The target was a PepSY domain-containing protein, possibly a single domain of it. Its binding site consisted of an exposed strand, neighboring strands, a loop and one side of a helix.

Target sequence: MSFTHAANETSSIRTPAGQSLSLGDSYADMQSRMHLSPSSMITHELQEGKNRYLAMDYTYEVENMLYTITIVNDRVKKIEWLNTDQDMQTKITKQ

Starting minibinder: SREVIREIERKMRLLAEAARPTGYVRFKRPMRLVVPVDGEEVSVEADRGMPASELQARLSSFAEKVAGSEELLRVFVKFLSDLLFDLMQ

Predicted complex (target, then binder):
């Protein structure tokens, strides 16, 4: 269960520091433009044809936003975001 | 692999130096790295605040567990860079 709310996948985001982060940007770009520490880095294996690669999922928790940025070969391969306020509303209405 | 080992040693020295005035490291948030080794998850966590000697021990123990994989050692280098980046902000 990836905490079942579908994260929104996008090609770019405006980072908390007001900068742009996009697919293909480097790991160093992510670090400087996010301008905060990730809460976790979880690796998993990806297979592309015959090749196996390590993907690194960086999770950033910023106020009511959860960003998950996937790094492969030192480049941003995927950017996901989720607004966690909807989780709170869902729990309230479930009563 | 000698290059990545030397880089790890350099970054661990920088972490120790950052703690030198107090013997403590303080991060703005805890940080965790999880990697697969032979089908099992191996992890290391830097607590928000902890003695520098304990952090060094955790990092050294993790490095030993992943020492057989240059790919995982390079992931560890990135984690060490994240720890240092947090301290420099």
């Amino acid at each position: 269960m990836s905490f079942t709310h579908a994260a929104n996948e996008t090609s770019s985001i405006r980072t908390p520091a007001g900068q742009s982060l996009s697919l293909g940007d480097s790991y160093a770009d992510m670090q400087s433009r996010m301008h905060l520490s990730p809460s976790s880095m979880i690796t998993h294996e990806l297979q592309e044809g015959k090749n196996r690669y390590l993907a690194m999922d960086y999770t950033y928790e910023v106020e009511n936003m959860l960003y998950t940025i996937t790094i492969v070969n030192d480049r941003v391969k995927k950017i996901e975001w989720l607004n966690t306020d909807q989780d709170m509303q869902t729990k309230i209405t479930k009563q | 692999s000698r290059e990545v080992i030397r880089e790890i040693e350099r970054k661990m020295r920088l972490l120790a130096e950052a703690a030198r005035p107090t013997g403590y490291v303080r991060f703005k948030r805890p940080m965790r790295l999880v990697v697969p080794v032979d089908g099992e998850e191996v992890s290391v966590e830097a607590d928000r605040g902890m003695p520098a000697s304990e952090l060094q021990a955790r990092l050294s123990s993790f490095a030993e567990k992943v020492a057989g994989s240059e790919e995982l050692l390079r992931v560890f280098v990135k984690f060490l860079s994240d720890l240092l980046f947090d301290l420099m902000q």

Every structure and binding outcome described here was predicted by computer rather than measured.

In the starting model, binder R32 and V34, on strand 2, paired backbone to backbone with target M41 and T43. Along the binder's helix 3, E71, V75, K78, D82 and D86 met a surface running from target L54 past Y27 to S37. Each mutant was built on and compared with the working design, meaning the best design so far. All mutations were in the binder.

The modeled complex suggested that M31->W with F79->Q greatly loosened binding. M31, on strand 2, had rested against target S37, while F79, on helix 3, had grazed target M41. The mutant could not be placed reliably on the target. A bulky tryptophan or a polar glutamine might have disturbed the packing, but their effects could not be separated.

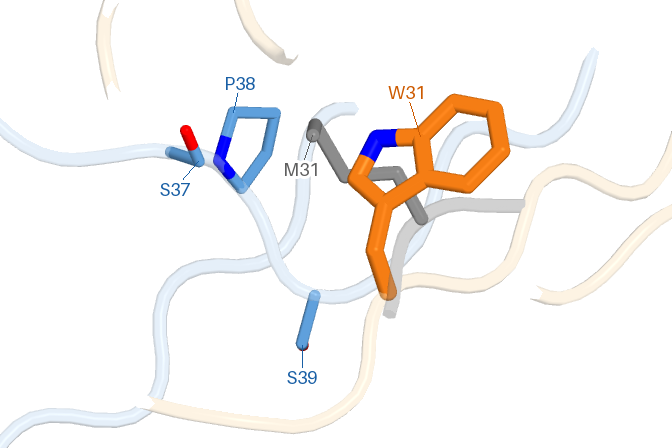
Binder M31->W near target S37, P38 and S39, with the old side chain gray, the new one orange and target residues blue. The close-ups each come from a single predicted structure, whose polar contacts are dashed; only those that persist from model to model count as bonds in the text.

The mutant combining V34->N, V35->Y and D82->T was predicted to bind more readily, and it became the working design. On strand 2, N34 preserved the backbone pairing, and Y35 leaned on target T43, which valine had only brushed. On helix 3, position 82 traded hydrogen bonds to target Y27 and Q31 for packing against target P38 and M41. Added nonpolar contact may have helped, though no single mutation could be credited.

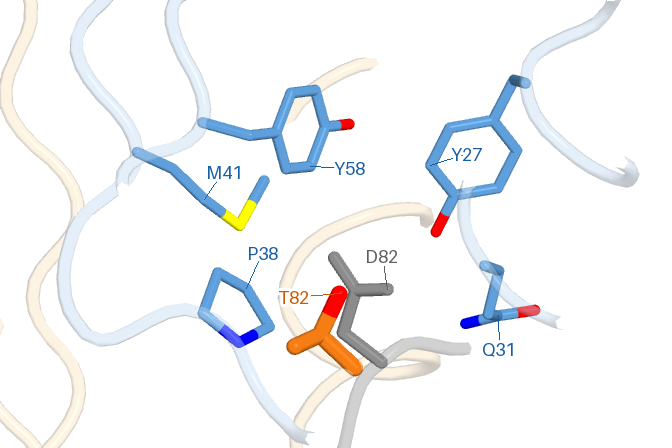
Binder D82->T among target Y27, Q31, P38, M41 and Y58.

M31->H with Q89->V was classed as strongly affinity-reducing in the prediction. Binder M31 had only skimmed target S37 to S39, and Q89, at the chain's end, had skimmed target H35 to S37. No dependable bound arrangement emerged, and such faint contacts did not explain so large a loss.

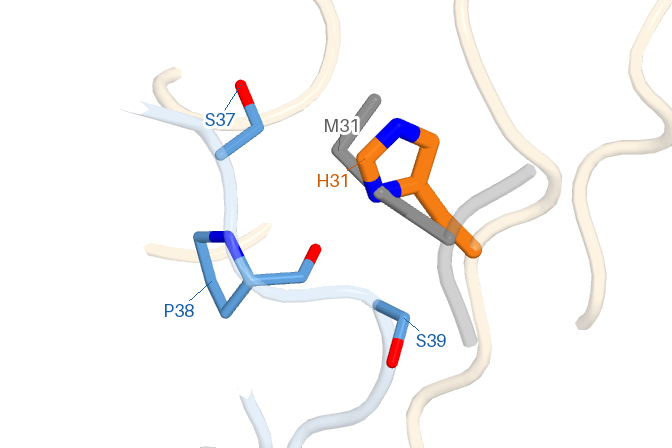
Binder M31->H beside target S37, P38 and S39.

After K78->R, the computed affinity was lower. On helix 3, lysine had lain against target Y27 and formed a salt bridge with target D74. Arginine kept both interactions and also reached target M56, so the contacts offered no clear cause. Its broader charged tip may have fitted less comfortably.

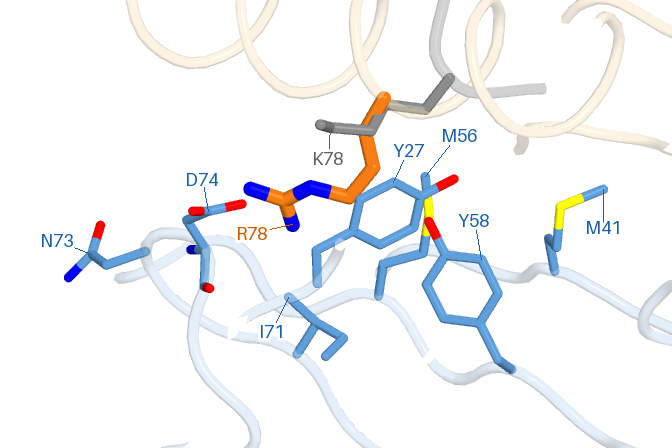
Binder K78->R with target Y27, M56, D74 and their neighbors.

The D86->R mutant showed a large loss in predicted affinity. Aspartate, late in helix 3, had touched and hydrogen-bonded to target S37; with arginine, the binder's placement became uncertain. A short carboxylate readily accepts a hydrogen bond from serine, a role that a long, positive side chain probably could not fill.

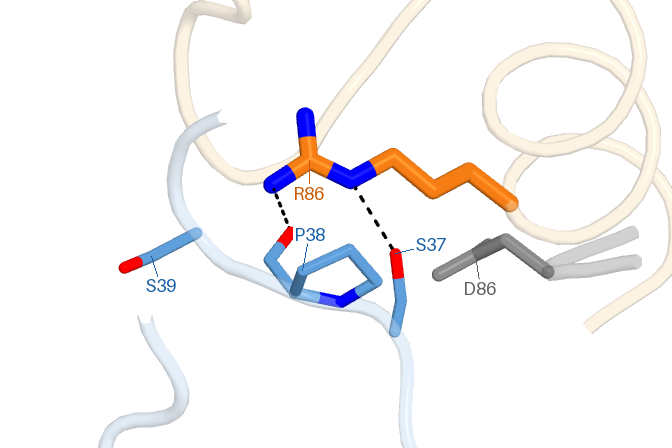
Binder D86->R near target S37, P38 and S39.

Modeling indicated that K78->F weakened binding. The ring contacted target Y27 and M56 but could not form the salt bridge to target D74, and binder R32 lost its backbone hydrogen bond to target S39. Since arginine had also fallen short, lysine's slender shape seemed to matter, perhaps along with its charge.

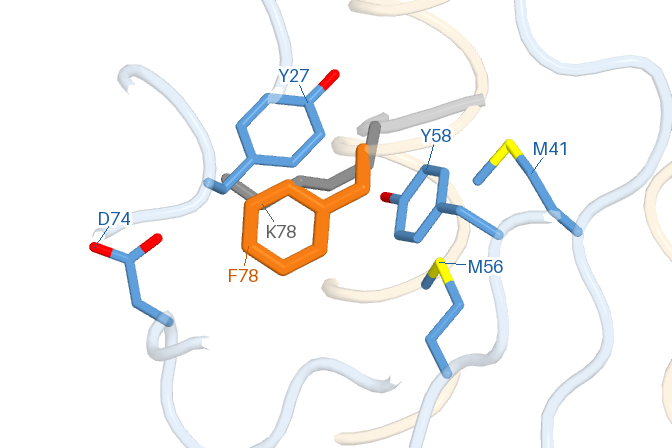
Binder K78->F with target Y27, M41, M56, Y58 and D74.

With R32->Y and V75->T, the binder was expected to associate less readily than the working design. The R32 backbone had paired with target S39 and M41, while V75 had nestled against target T43 and M56. Threonine resembles valine in shape but adds a hydroxyl, which may have been unwelcome beside methionine. The mutant gave no trustworthy complex in which to check this.

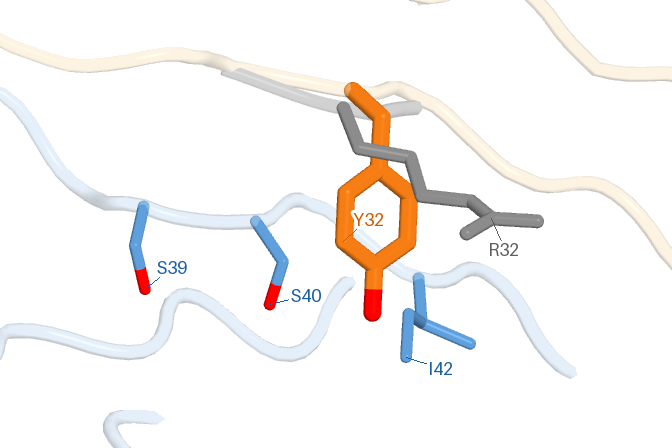
Binder R32->Y beside target S39, S40 and I42.

Pairing R32->Y with E71->I was computed to be affinity-reducing. E71, on helix 3, had touched target L54, a plausible partner for isoleucine, but the new contacts could not be established. The tyrosine shared with the previous mutant came under suspicion, although neither pair isolated it.

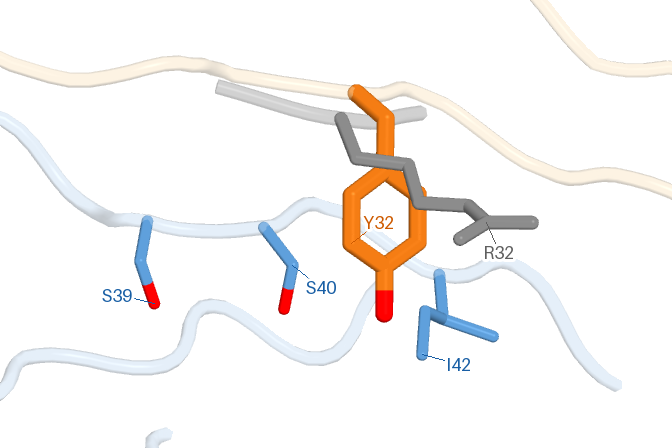
Binder R32->Y, from the pair with E71->I, near target S39, S40 and I42.

After T82->F, the predicted affinity was much higher, and the mutation was carried forward. Threonine had reached only target P38 and M41. Phenylalanine also contacted target Y27, Q31, S37 and Y58, with a backbone hydrogen bond to S37. Its ring apparently filled a largely hydrophobic, aromatic hollow that aspartate and threonine were too small to occupy. Nearby, binder F85 settled against target H35 and L36, and binder Q89 hydrogen-bonded to the backbone of that histidine.

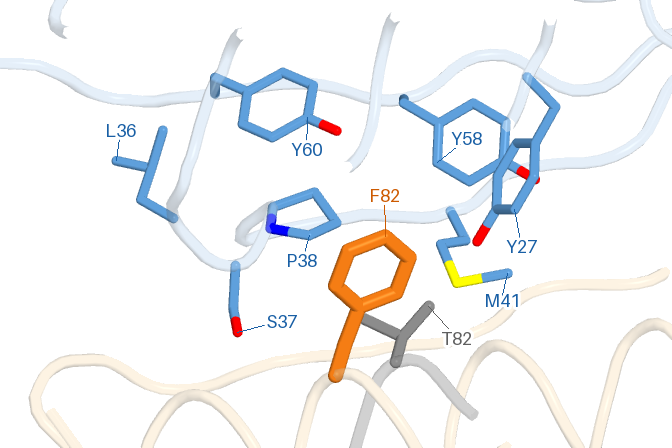
Binder T82->F among target Y27, L36, S37, P38, M41, Y58 and Y60.

R32->Y on its own brought a large loss in modeled affinity. Tyrosine retained the backbone bonds to target S39 and M41 and touched target S40, while binder N34 lost contact with target I42. These modest shifts hardly accounted for the drop, but the result supported the idea that tyrosine had burdened both earlier pairs.

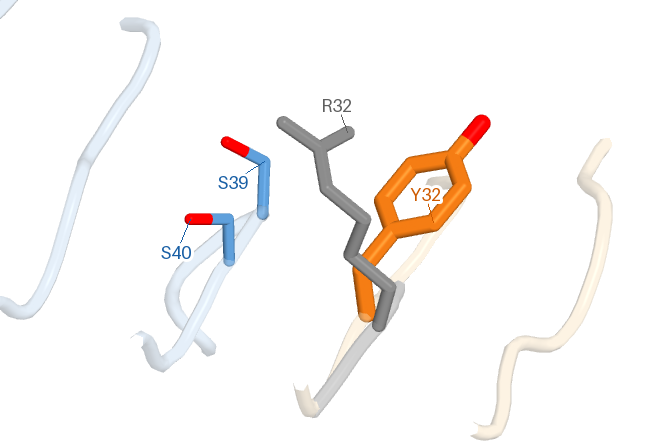
Binder R32->Y next to target S39 and S40.

The model suggested that N34->V tightened binding, so the original valine returned to the working design. Both residues paired with target M41 and T43 and lay against target I42, but valine recovered a further backbone hydrogen bond to T43. Valine favors strands and probably made a better nonpolar neighbor for isoleucine. The earlier triple mutant may therefore have improved despite its asparagine.

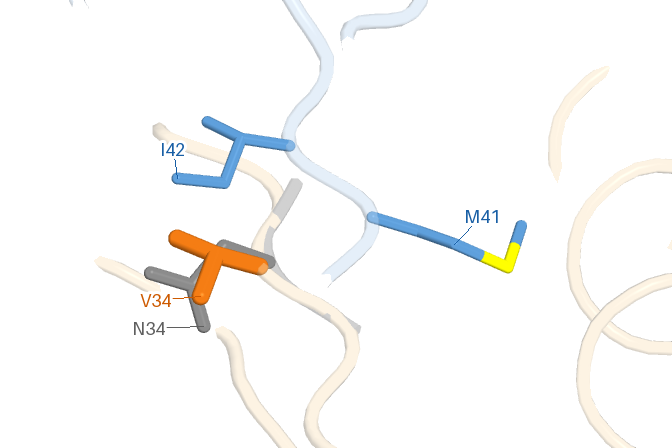
Binder N34->V alongside target M41 and I42.

The mutant carrying R32->H and L33->A was predicted to bind less readily. Histidine added hydrogen bonds to target S40 and the S39 backbone. Next along strand 2, however, alanine scarcely reached target M41, which leucine had pressed against, and binder F82 also lost touch with that methionine. The lost packing may have outweighed the new polar bonds, though the histidine ring could also have been costly.

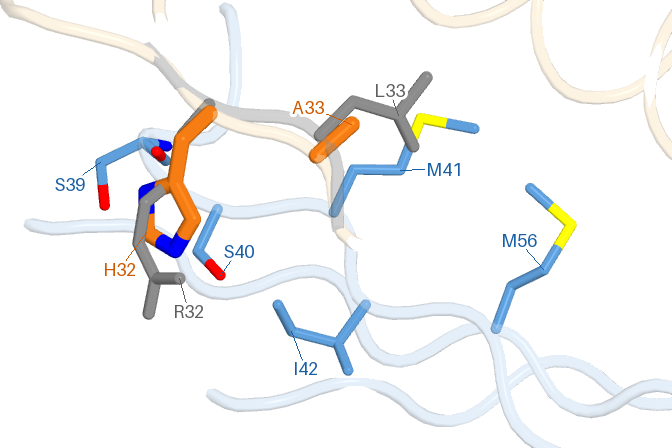
Binder R32->H and L33->A with target S39, S40, M41, I42 and M56.

Y35->V with P36->R was affinity-enhancing in the calculation, and both entered the working design. Valine maintained tyrosine's contact with target T43, while arginine, like proline, only grazed it, so the contacts left the gain unexplained. Proline lacks a backbone NH and often distorts strands; removing it, restoring valine, or both may have steadied strand 2.

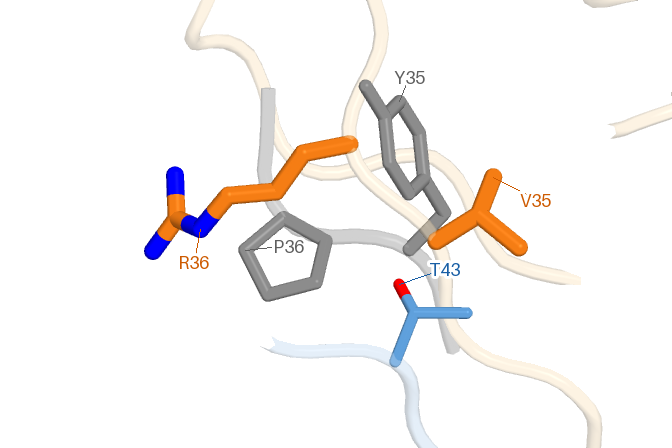
Binder Y35->V and P36->R beside target T43.

Following F79->V, the expected affinity was far lower. Valine still touched target M41, but despite some new contacts elsewhere, hydrogen bonds from binder V34 to target T43 and from binder Q89 to target H35 were lost. The large ring may have braced helix 3 and strand 2 in position, which would also fit the loss in the earlier pair containing F79->Q.

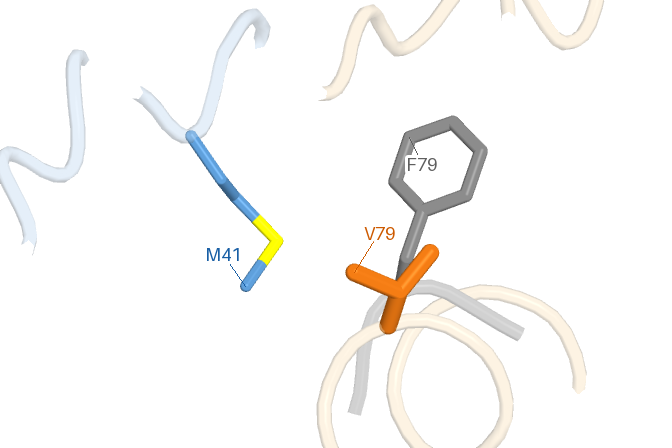
Binder F79->V next to target M41.

The mutant with V75->W and Q89->L showed a loss in computed affinity. Tryptophan contacted target M56 just as valine had, finding no new partner for its bulk. Leucine gave up glutamine's hydrogen bond to the target H35 backbone and made no lasting contact. Either crowding or the missing bond could have been responsible.

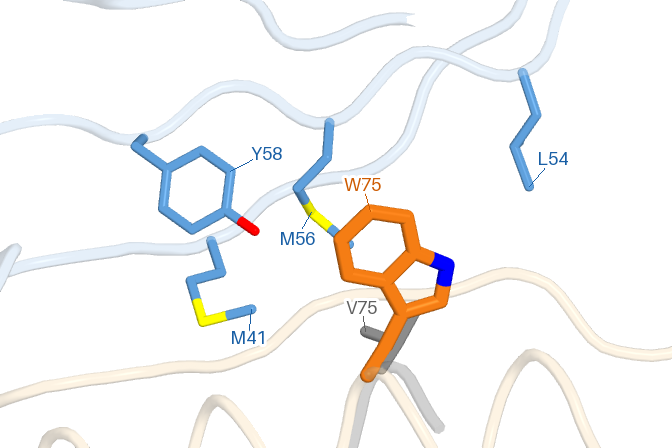
Binder V75->W among target M41, L54, M56 and Y58.

The modeled complex suggested that R32->M left binding about unchanged, and arginine stayed. Methionine preserved the backbone bonds to target S39 and M41 while losing the contact with target S40. Positive charge thus seemed dispensable here. Given the tyrosine and histidine results, a flexible chain appeared to suit this position better than a ring.

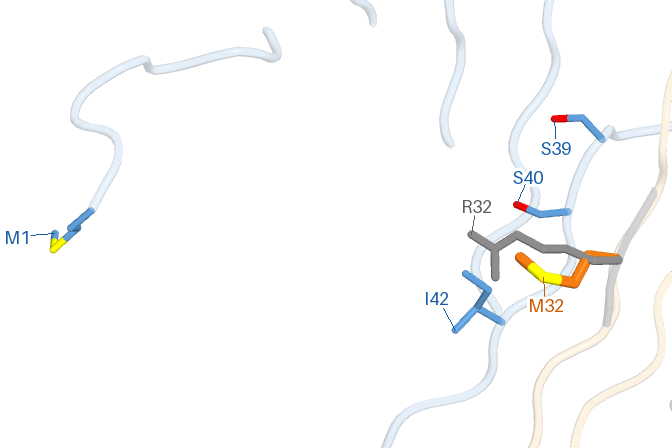
Binder R32->M near target M1, S39, S40 and I42.

The best design overall was the one reached with Y35->V and P36->R. It had a confidently modeled interface and was predicted to bind far better than the starting minibinder. Because positions 34 and 35 had both reverted to valine, it differed from the start only by P36->R and D82->F.

Final sequence: SREVIREIERKMRLLAEAARPTGYVRFKRPMRLVVRVDGEEVSVEADRGMPASELQARLSSFAEKVAGSEELLRVFVKFLSFLLFDLMQ

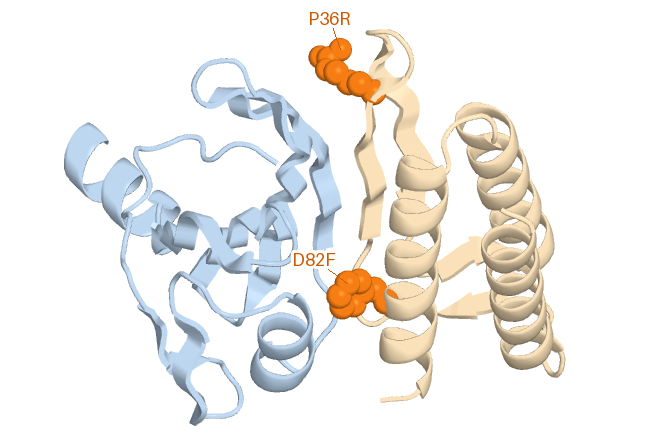
The whole final complex, with the target pale blue, the binder pale orange and the side chains from P36->R and D82->F as orange spheres.

Taken together, the predictions favored a binder that paired a strand with target S39 to T43 and covered target M41 with nonpolar side chains. The clearest gain came from phenylalanine at binder position 82, set among target Y27, P38, M41 and Y58. On the same helix, they favored a large hydrophobic F79, lysine at 78 beside target Y27, and aspartate over arginine at 86. On the binder's strand, they preferred flexible arginine or methionine at 32 and valine at 34.

Support for binder M31, L33, V35, R36, V75 and Q89 was less certain, since it came only from combined mutations. The changes to avoid, by these predictions, were tyrosine at binder position 32, arginine or phenylalanine at 78, a smaller side chain at 79 or 82, and charge reversal at 86.